Nanobody mutations against a bacterial hemerythrin-like metal-binding protein

Target sequence: MAIQWDQSLSVGIDEIDNQHKELFSRVNALLDACNQGKGKQVVGEIIDFLGDYVVTHFGAEERYMQQYGYPDYDAHKAMHDGFIDSFSELKKKFESEGPGIQLVLLTNRTVVDWLINHIGNTDKALGGFLKTKM

Starting nanobody (VHH), numbered sequentially along the chain: QVQLVETGGGLVQPGGSLRLSCTASGFTVSDNVMTWYRQAPGKQRELVAVIMNYNGWTNYTDSVRGRFTISRDNTKNMVYLQMNSLKPEDTAVYYCNVYGNDSWGQGTQVTVSS

The two are predicted to dock like this:
Amino acid sequence: MAIQWDQSLSVGIDEIDNQHKELFSRVNALLDACNQGKGKQVVGEIIDFLGDYVVTHFGAEERYMQQYGYPDYDAHKAMHDGFIDSFSELKKKFESEGPGIQLVLLTNRTVVDWLINHIGNTDKALGGFLKTKM
Amino acid sequence: QVQLVETGGGLVQPGGSLRLSCTASGFTVSDNVMTWYRQAPGKQRELVAVIMNYNGWTNYTDSVRGRFTISRDNTKNMVYLQMNSLKPEDTAVYYCNVYGNDSWGQGTQVTVSS
């Protein structure tokens, strides 16, 4: 099912909140393409589109953390790096098996659940810290 | 009041094993991202392992991956670090913490020496 950003997920920093909304939009595009039966080339382009933005978004958060000396930078980056590894495994499975129900299930577990938890806990802590520095 | 007490350190030979324990009070371990850090003499404190409050997903620094395992016991409000195949390079004071907390416990000394 499509994921929805709402105010309960706000971390209090407009740039980060907007990037989270873009991430949700790109995840929904992947889920929609799979549910519509789109072919491997189309789904592959959407996976790459999502992956490129994940890197962009994590880079933005990490730059904020470094700029302001965020004490939990190492733990936060370790979570980002772990997600990148998990997403790479999702891409490999897609490349070998193509689009279908397995990709939808993996996207929900690897991407959707991770993002909601990460935003609601660790990105909120980052947002709280940044507000004291900015 | 967040408090973290590390135990289980000691002297061990290379290739040996230890299990560190972290007793948490003032917060619920299962609701929080928990970490282990270590600090060797003359070095800065470095991340060793992290466990997410969601689903129990874990990650490790490269030098310990495959040898160390972070885990938790939510009924006892504790976090563990199982350390196998210990190397002299693992010698350090080990600290647990909760993500977002800037206060540190006393840590527990691990010494790996032949």
């Amino acid at each position: 099912m499509a994921i929805q950003w709402d105010q309960s997920l706000s971390v209090g920093i407009d740039e980060i909140d907007n990037q989270h909304k873009e991430l949700f939009s790109r995840v929904n595009a992947l889920l929609d393409a799979c549910n519509q039966g789109k072919g491997k080339q189309v789904v592959g382009e959407i996976i790459d589109f999502l992956g490129d933005y994940v890197v962009t978004h994590f880079g933005a958060e990490e730059r904020y953390m470094q700029q302001y000396g965020y004490p939990d930078y190492d733990a936060h980056k370790a979570m980002h790096d772990g997600f990148i590894d998990s997403f790479s495994e999702l891409k490999k499975k897609f490349e070998s098996e193509g689009p279908g129900i397995q990709l939808v299930l993996l996207t929900n577990r690897t991407v959707v659940d991770w993002l909601i938890n990460h935003i609601g806990n660790t990105d909120k802590a980052l947002g709280g810290f940044l507000k004291t520095k900015m | 009041q967040v408090q973290l007490v590390e135990t289980g350190g000691g002297l061990v030979q290379p290739g040996g094993s230890l299990r560190l324990s972290c007793t948490a009070s003032g917060f619920t371990v299962s609701d929080n991202v928990m970490t282990w850090y270590r600090q060797a003499p003359g070095k800065q404190r470095e991340l060793v392992a992290v466990i997410m409050n969601y689903n129990g997903w874990t990650n490790y620094t490269d030098s310990v991956r495959g040898r160390f395992t972070i885990s938790r016991d939510n009924t006892k409000n504790m976090v563990y670090l199982q350390m196998n195949s210990l190397k002299p390079e693992d010698t350090a004071v080990y600290y647990c913490n909760v993500y977002g907390n800037d206060s540190w416990g006393q840590g527990t000394q691990v010494t790996v020496s032949s």

All structures and effects on binding described here come from computation, not from experiment.

1. Y99I/G100K changes neighboring CDR3 residues of the starting nanobody, which serves as the template (the best design so far). Y99 hydrogen-bonds to the target's Y70, H76 and T122 backbone, and also lies against D72, A75, M79 and A125. G100 makes a backbone hydrogen bond to the target's D72. In this mutant, the predicted interaction with the target is greatly weakened. No reliable complex is found, and the loss cannot be assigned to either mutation alone.

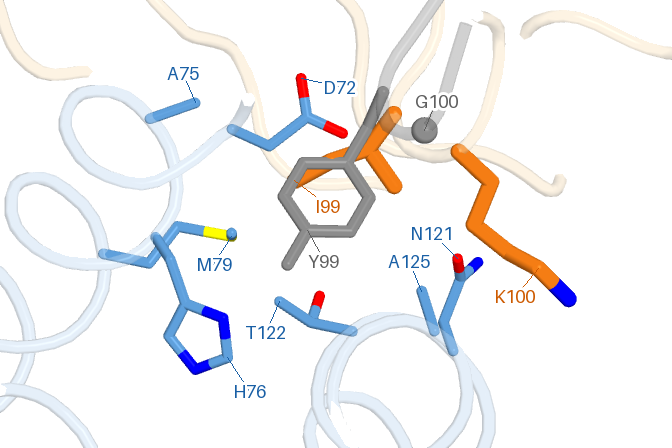
Y99I/G100K near target residues D72, A75, H76, M79 and T122, with old side chains in gray, new ones in orange and the target's residues in blue. The close-ups each come from a single predicted structure, whose polar contacts are dashed; the description keeps to bonds found in a majority of the models.

2. N59F replaces a CDR2 asparagine that hydrogen-bonds to the backbone of the target's A78. As far as predicted binding goes, the mutation is detrimental. The nanobody docks differently, with F59 against the target's L31, N35, I101 and V104. A phenyl ring cannot make the asparagine's hydrogen bond, which may help hold the original orientation.

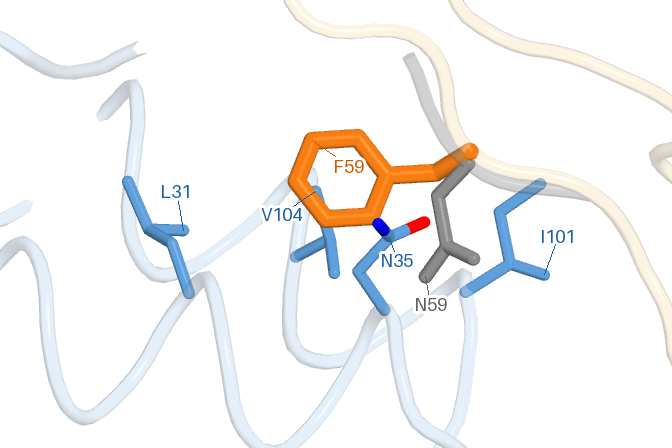
N59F with target residues L31, N35, I101 and V104, the old binder laid onto the new pose.

3. G100F adds an aromatic side chain at the CDR3 glycine whose backbone bonds to the target's D72. The mutant is modelled as a severely compromised binder, with no dependable placement on the target. The ring may be too bulky for this close approach, or the loop may need a backbone shape that comes more easily to glycine.

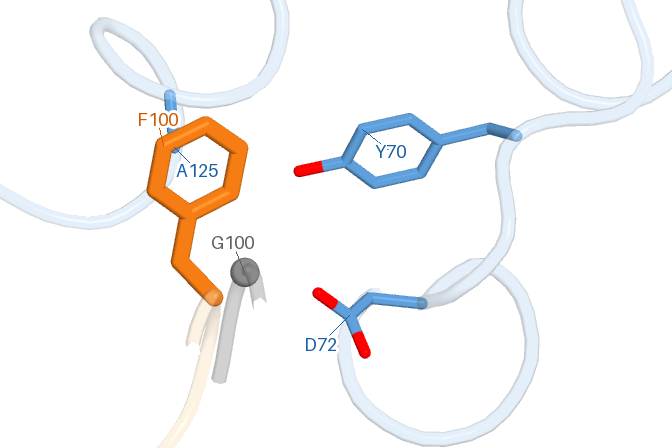
G100F with target residues Y70, D72 and A125.

4. Y99L removes only the tyrosine that reaches the target's Y70, H76, T122 and their neighbors. Grafting it onto the template is predicted to loosen the grip on the target sharply. The model settles on no convincing pose. Leucine is shorter and has no hydroxyl, so it presumably gives up contacts that this template has no way to replace.

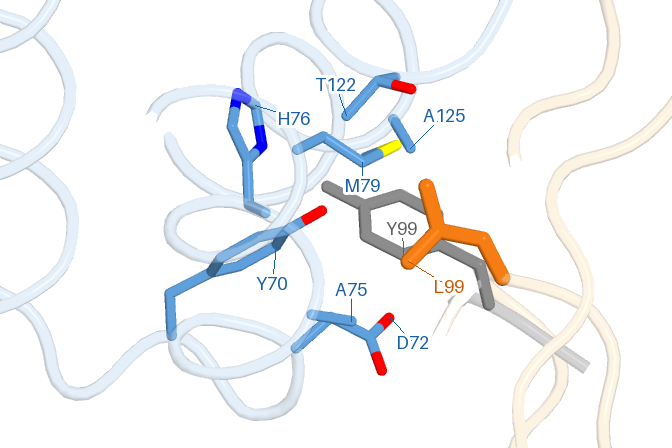
Y99L with target residues Y70, D72, A75, H76, M79, T122 and A125.

5. Y54S shrinks a CDR2 tyrosine that rests on the target's D113 and N117. The computed interface is better than the template's. S54 hydrogen-bonds to the target's N117, and the binder's W57 gains contact with the target's W114. A small hydroxyl side chain probably suits this polar spot better than a large ring, and may let the loop settle closer. Y54S becomes the template.

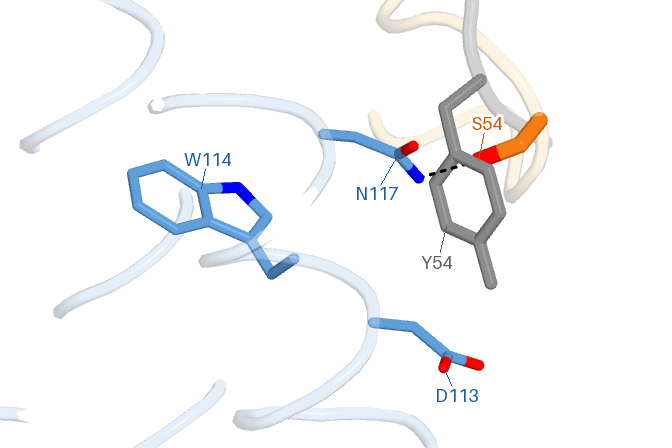
Y54S with target residues D113, W114 and N117.

6. V33T/Y99R alters a CDR1 valine that touches the target's M79, along with the tyrosine bonded to the target's Y70, H76 and T122. The modelled interaction is much weaker in this mutant, and no trustworthy complex emerges. Arginine may be a poor fit beside the target's nonpolar A75 and M79 despite the acidic D72 nearby, but its effect is not separated from that of V33T.

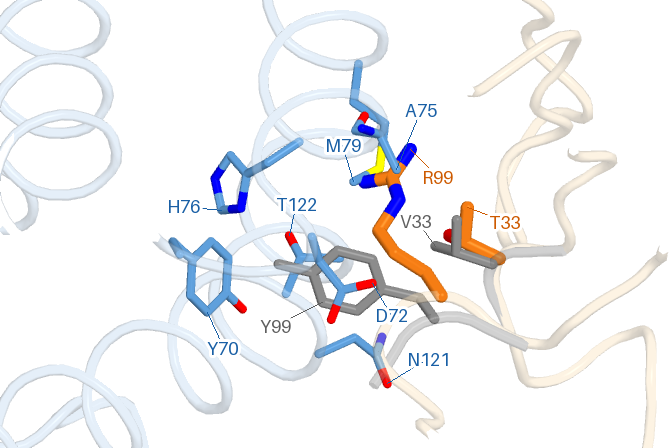
V33T/Y99R, laid onto the earlier design's pose, with target residues Y70, D72, H76, M79, N121 and T122.

7. M52Q/Y99I pairs a change at CDR2's M52, which lies against the target's M79, W114 and H118, with removal of the tyrosine bonded to the target's Y70, H76 and T122. For predicted binding, the pair is highly beneficial. Q52 keeps contact with the target's M79 and W114, reaches N117 and hydrogen-bonds to the W114 backbone. The binder's N53 now bonds to the target's N117 backbone and touches N121, while I99 contacts only the target's D72 and A75. Y99I was also part of the unsuccessful mutant 1, so its effect may depend on its surroundings. New polar contacts from CDR2 plausibly make the tyrosine dispensable, though neither mutation is tested alone. Both are carried into the template.

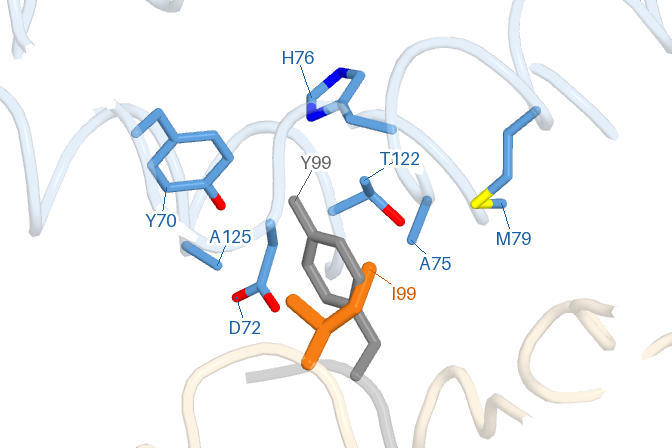
Y99I with target residues Y70, D72, A75, H76, M79, T122 and A125.

8. N55L/I99K changes a CDR2 asparagine that only grazes the target's D113, W114 and N117, and the isoleucine resting on the target's D72 and A75. The mutant is predicted to be a far poorer binder, and it cannot be placed with confidence. As in mutant 6, a long, positively charged side chain at position 99 is a suspect, although N55L could also contribute.

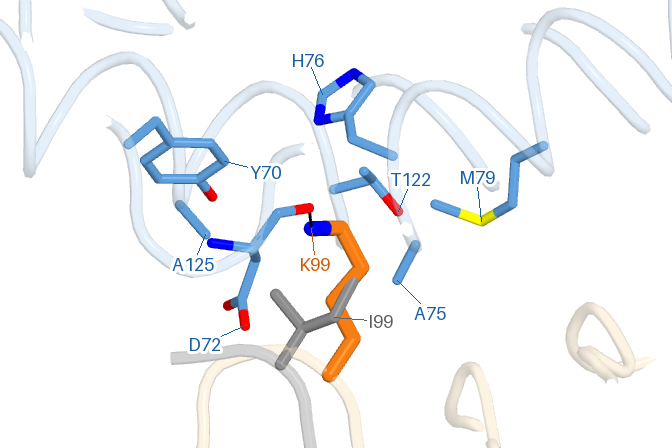
I99K with target residues Y70, D72, A75, H76, M79, T122 and A125.

9. N59D swaps the amide that bonds to the target's A78 backbone for a carboxylate of nearly the same shape. Introducing it into the template greatly loosens the expected grip, leaving no credible pose. Asparagine probably donates its hydrogen bond to a backbone carbonyl, which charged aspartate cannot do. Together with N59F, this suggests that the position needs a donor.

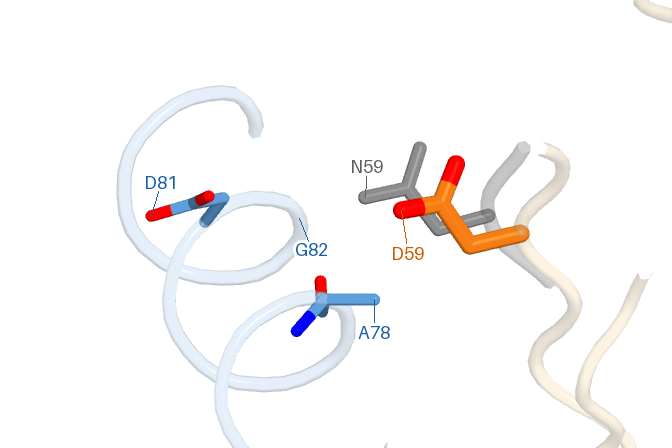
N59D with target residues A78, D81 and G82.

10. W57T removes a CDR2 tryptophan that now lies against the target's T110 and W114. The computed interface is about as good as the template's. T57 makes no lasting contact, but the binder's V50 gains the target's A75, and its N59 packs against the target's A78. Q52 trades its bond to the target's W114 backbone, and its packing on W114 and N117, for a bond to the W114 side chain. Gains and losses seem to cancel, so the large ring is not essential. The template keeps W57.

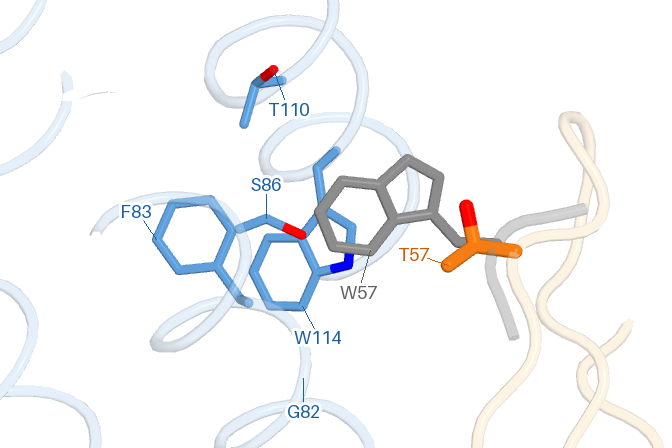
W57T with target residues G82, F83, S86, T110 and W114.

11. V33T/G100D changes the valine on the target's M79 and the glycine whose backbone bonds to the target's D72. In this mutant, the interaction is predicted to weaken. T33 stays on M79 and adds hydrogen bonds to the target's N121 and T122. D100 keeps the backbone bond and touches the target's A125, while the binder's I99 loses the target's A75. These contacts, mostly gains, do not readily explain the result. Repulsion between D100 and the target's D72 is one possibility, but V33T may share the cost.

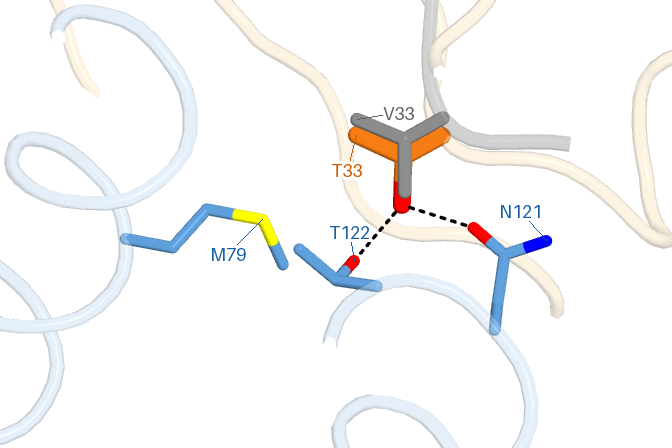
V33T with target residues M79, N121 and T122.

12. Q52L replaces the glutamine that touches the target's M79, W114 and N117 and bonds to the W114 backbone. The mutation is computed to be very detrimental to binding, and no reliable pose is obtained. Leucine is branched and cannot form a side-chain hydrogen bond. Nonpolar methionine served here while Y99 was present, so the current template may lean more heavily on the glutamine's amide.

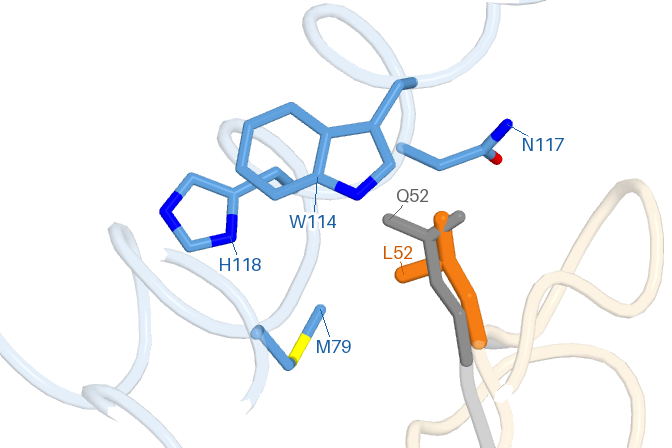
Q52L with target residues M79, W114, N117 and H118.

13. Q52N/N55Q shortens the amide side chain bonded to the target's W114 and lengthens the one that brushes the target's D113, W114 and N117. The mutant behaves in the model as a compromised binder. N52 only just reaches the target's M79 and W114, and Q55 has marginal contact with the target's R109 and D113. An amide at position 52 probably needs glutamine's length to reach its partner, although the two mutations are not separated.

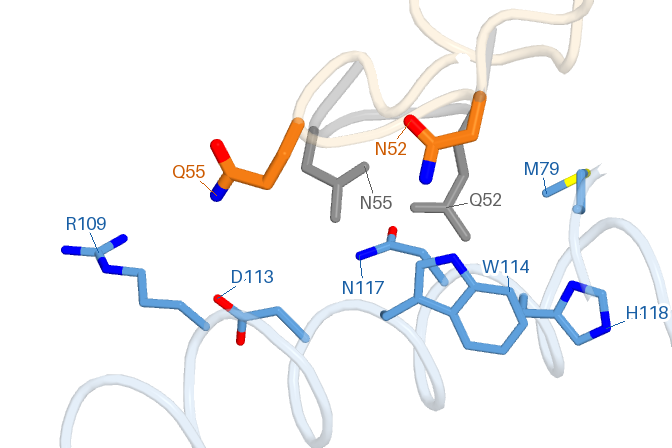
Q52N/N55Q with target residues M79, R109, D113, W114, N117 and H118.

14. W57P puts proline in place of the tryptophan lying on the target's T110 and W114. Grafting it onto the template improves the predicted grip. The rearrangement seen with W57T recurs: the binder's V50 gains the target's A75, N59 packs against the target's A78, and Q52 switches to bonding with the target's W114 side chain, giving up its packing on W114 and N117. Unlike threonine, however, proline stays in contact with W114. That contact, perhaps helped by a stiffer loop, may explain the gain. W57P joins the template.

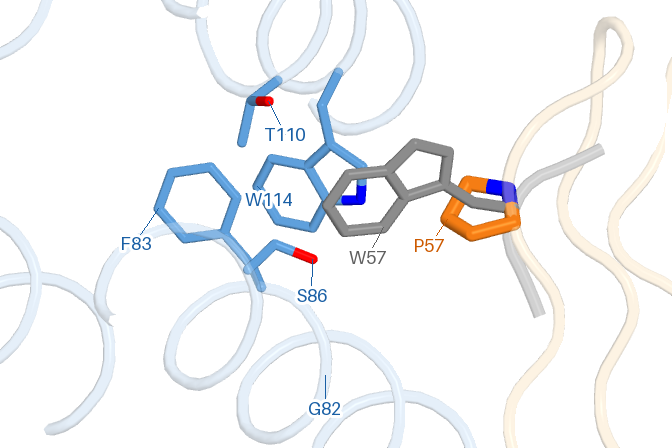
W57P with target residues G82, F83, S86, T110 and W114.

15. Q52A truncates the glutamine that now rests on the target's M79 and bonds to the W114 side chain. The computed interface is far worse than the template's. A52 still touches M79, but the hydrogen bond is gone. The binder's V50 loses the target's A75 and its N59 loses the target's M79, although I99 picks up A75. The glutamine appears both to anchor CDR2 and to help seat its neighbors.

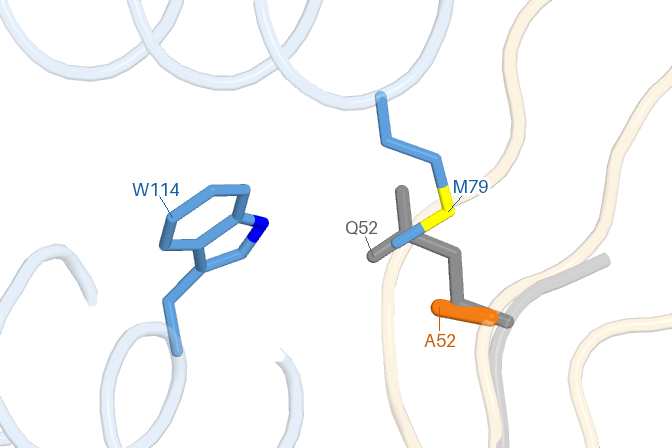
Q52A with target residues M79 and W114.

16. P57M/I99R changes the proline on the target's W114 and the isoleucine on the target's D72. The predicted interaction is drastically weakened, with no convincing complex. Losing the proline may matter, and the result also fits the other mutants with arginine or lysine at position 99, each of which carries a second mutation.

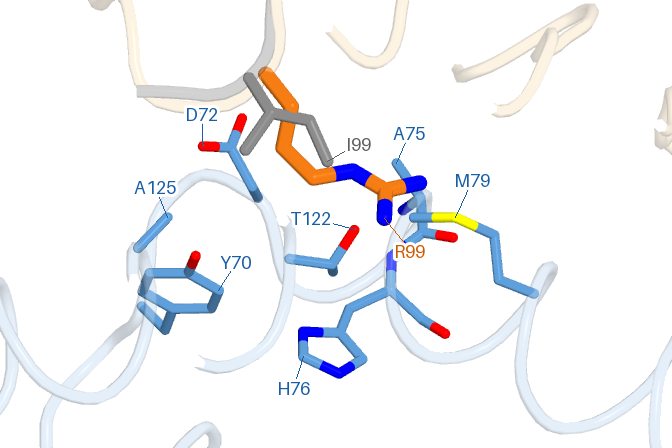
I99R, laid onto the earlier design's pose, with target residues Y70, D72, A75, H76, M79, T122 and A125.

The best design overall is mutant 14, which carries M52Q/Y54S/W57P/Y99I. It has a confidently modelled interface and is predicted to bind far better than the starting nanobody.

Final sequence: QVQLVETGGGLVQPGGSLRLSCTASGFTVSDNVMTWYRQAPGKQRELVAVIQNSNGPTNYTDSVRGRFTISRDNTKNMVYLQMNSLKPEDTAVYYCNVIGNDSWGQGTQVTVSS

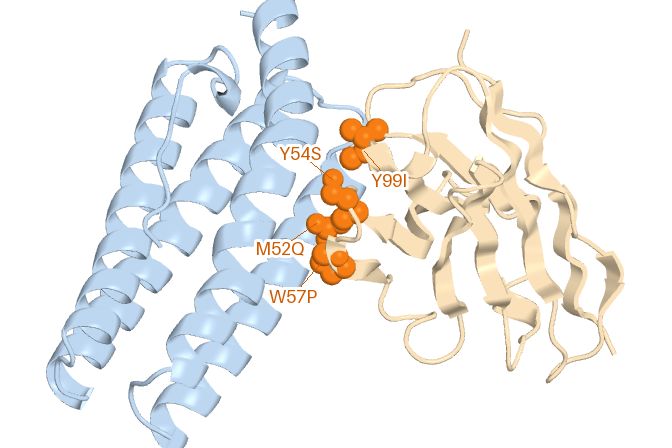
The whole final complex, with the target in pale blue, the binder in pale orange and side chains that differ from the start as orange spheres.

The predictions favor a binder that covers the target's helical surface at A75, A78 and M79 with modest side chains and makes hydrogen bonds around it. The binder's V33, L47 and V50 provide nonpolar packing over the target's D74, A75 and M79. CDR2 carries much of the rest, with glutamine at 52 long enough to bond to the target's W114, and asparagine at 59 bonding to the target's A78 backbone. Compact proline at 57 lies against W114, and small, polar serine is preferred to tyrosine at 54. The binder's N53 and D31 backbone engage the target's N117 and N121. In CDR3, the favored arrangement is isoleucine at 99, in the company of Q52, with glycine at 100 bonding through its backbone to the target's D72.

On the same computed evidence, avoid leucine or alanine in place of Q52, phenylalanine or aspartate at 59, a bulky ring at 100, and leucine at 99 in the starting background. Asparagine at 52, positive charge at 99 and either charge at 100 also look unfavorable, but appear only in double mutants. Extra hydrogen bonds do not guarantee a better prediction, so each mutation is best judged in the template it will join.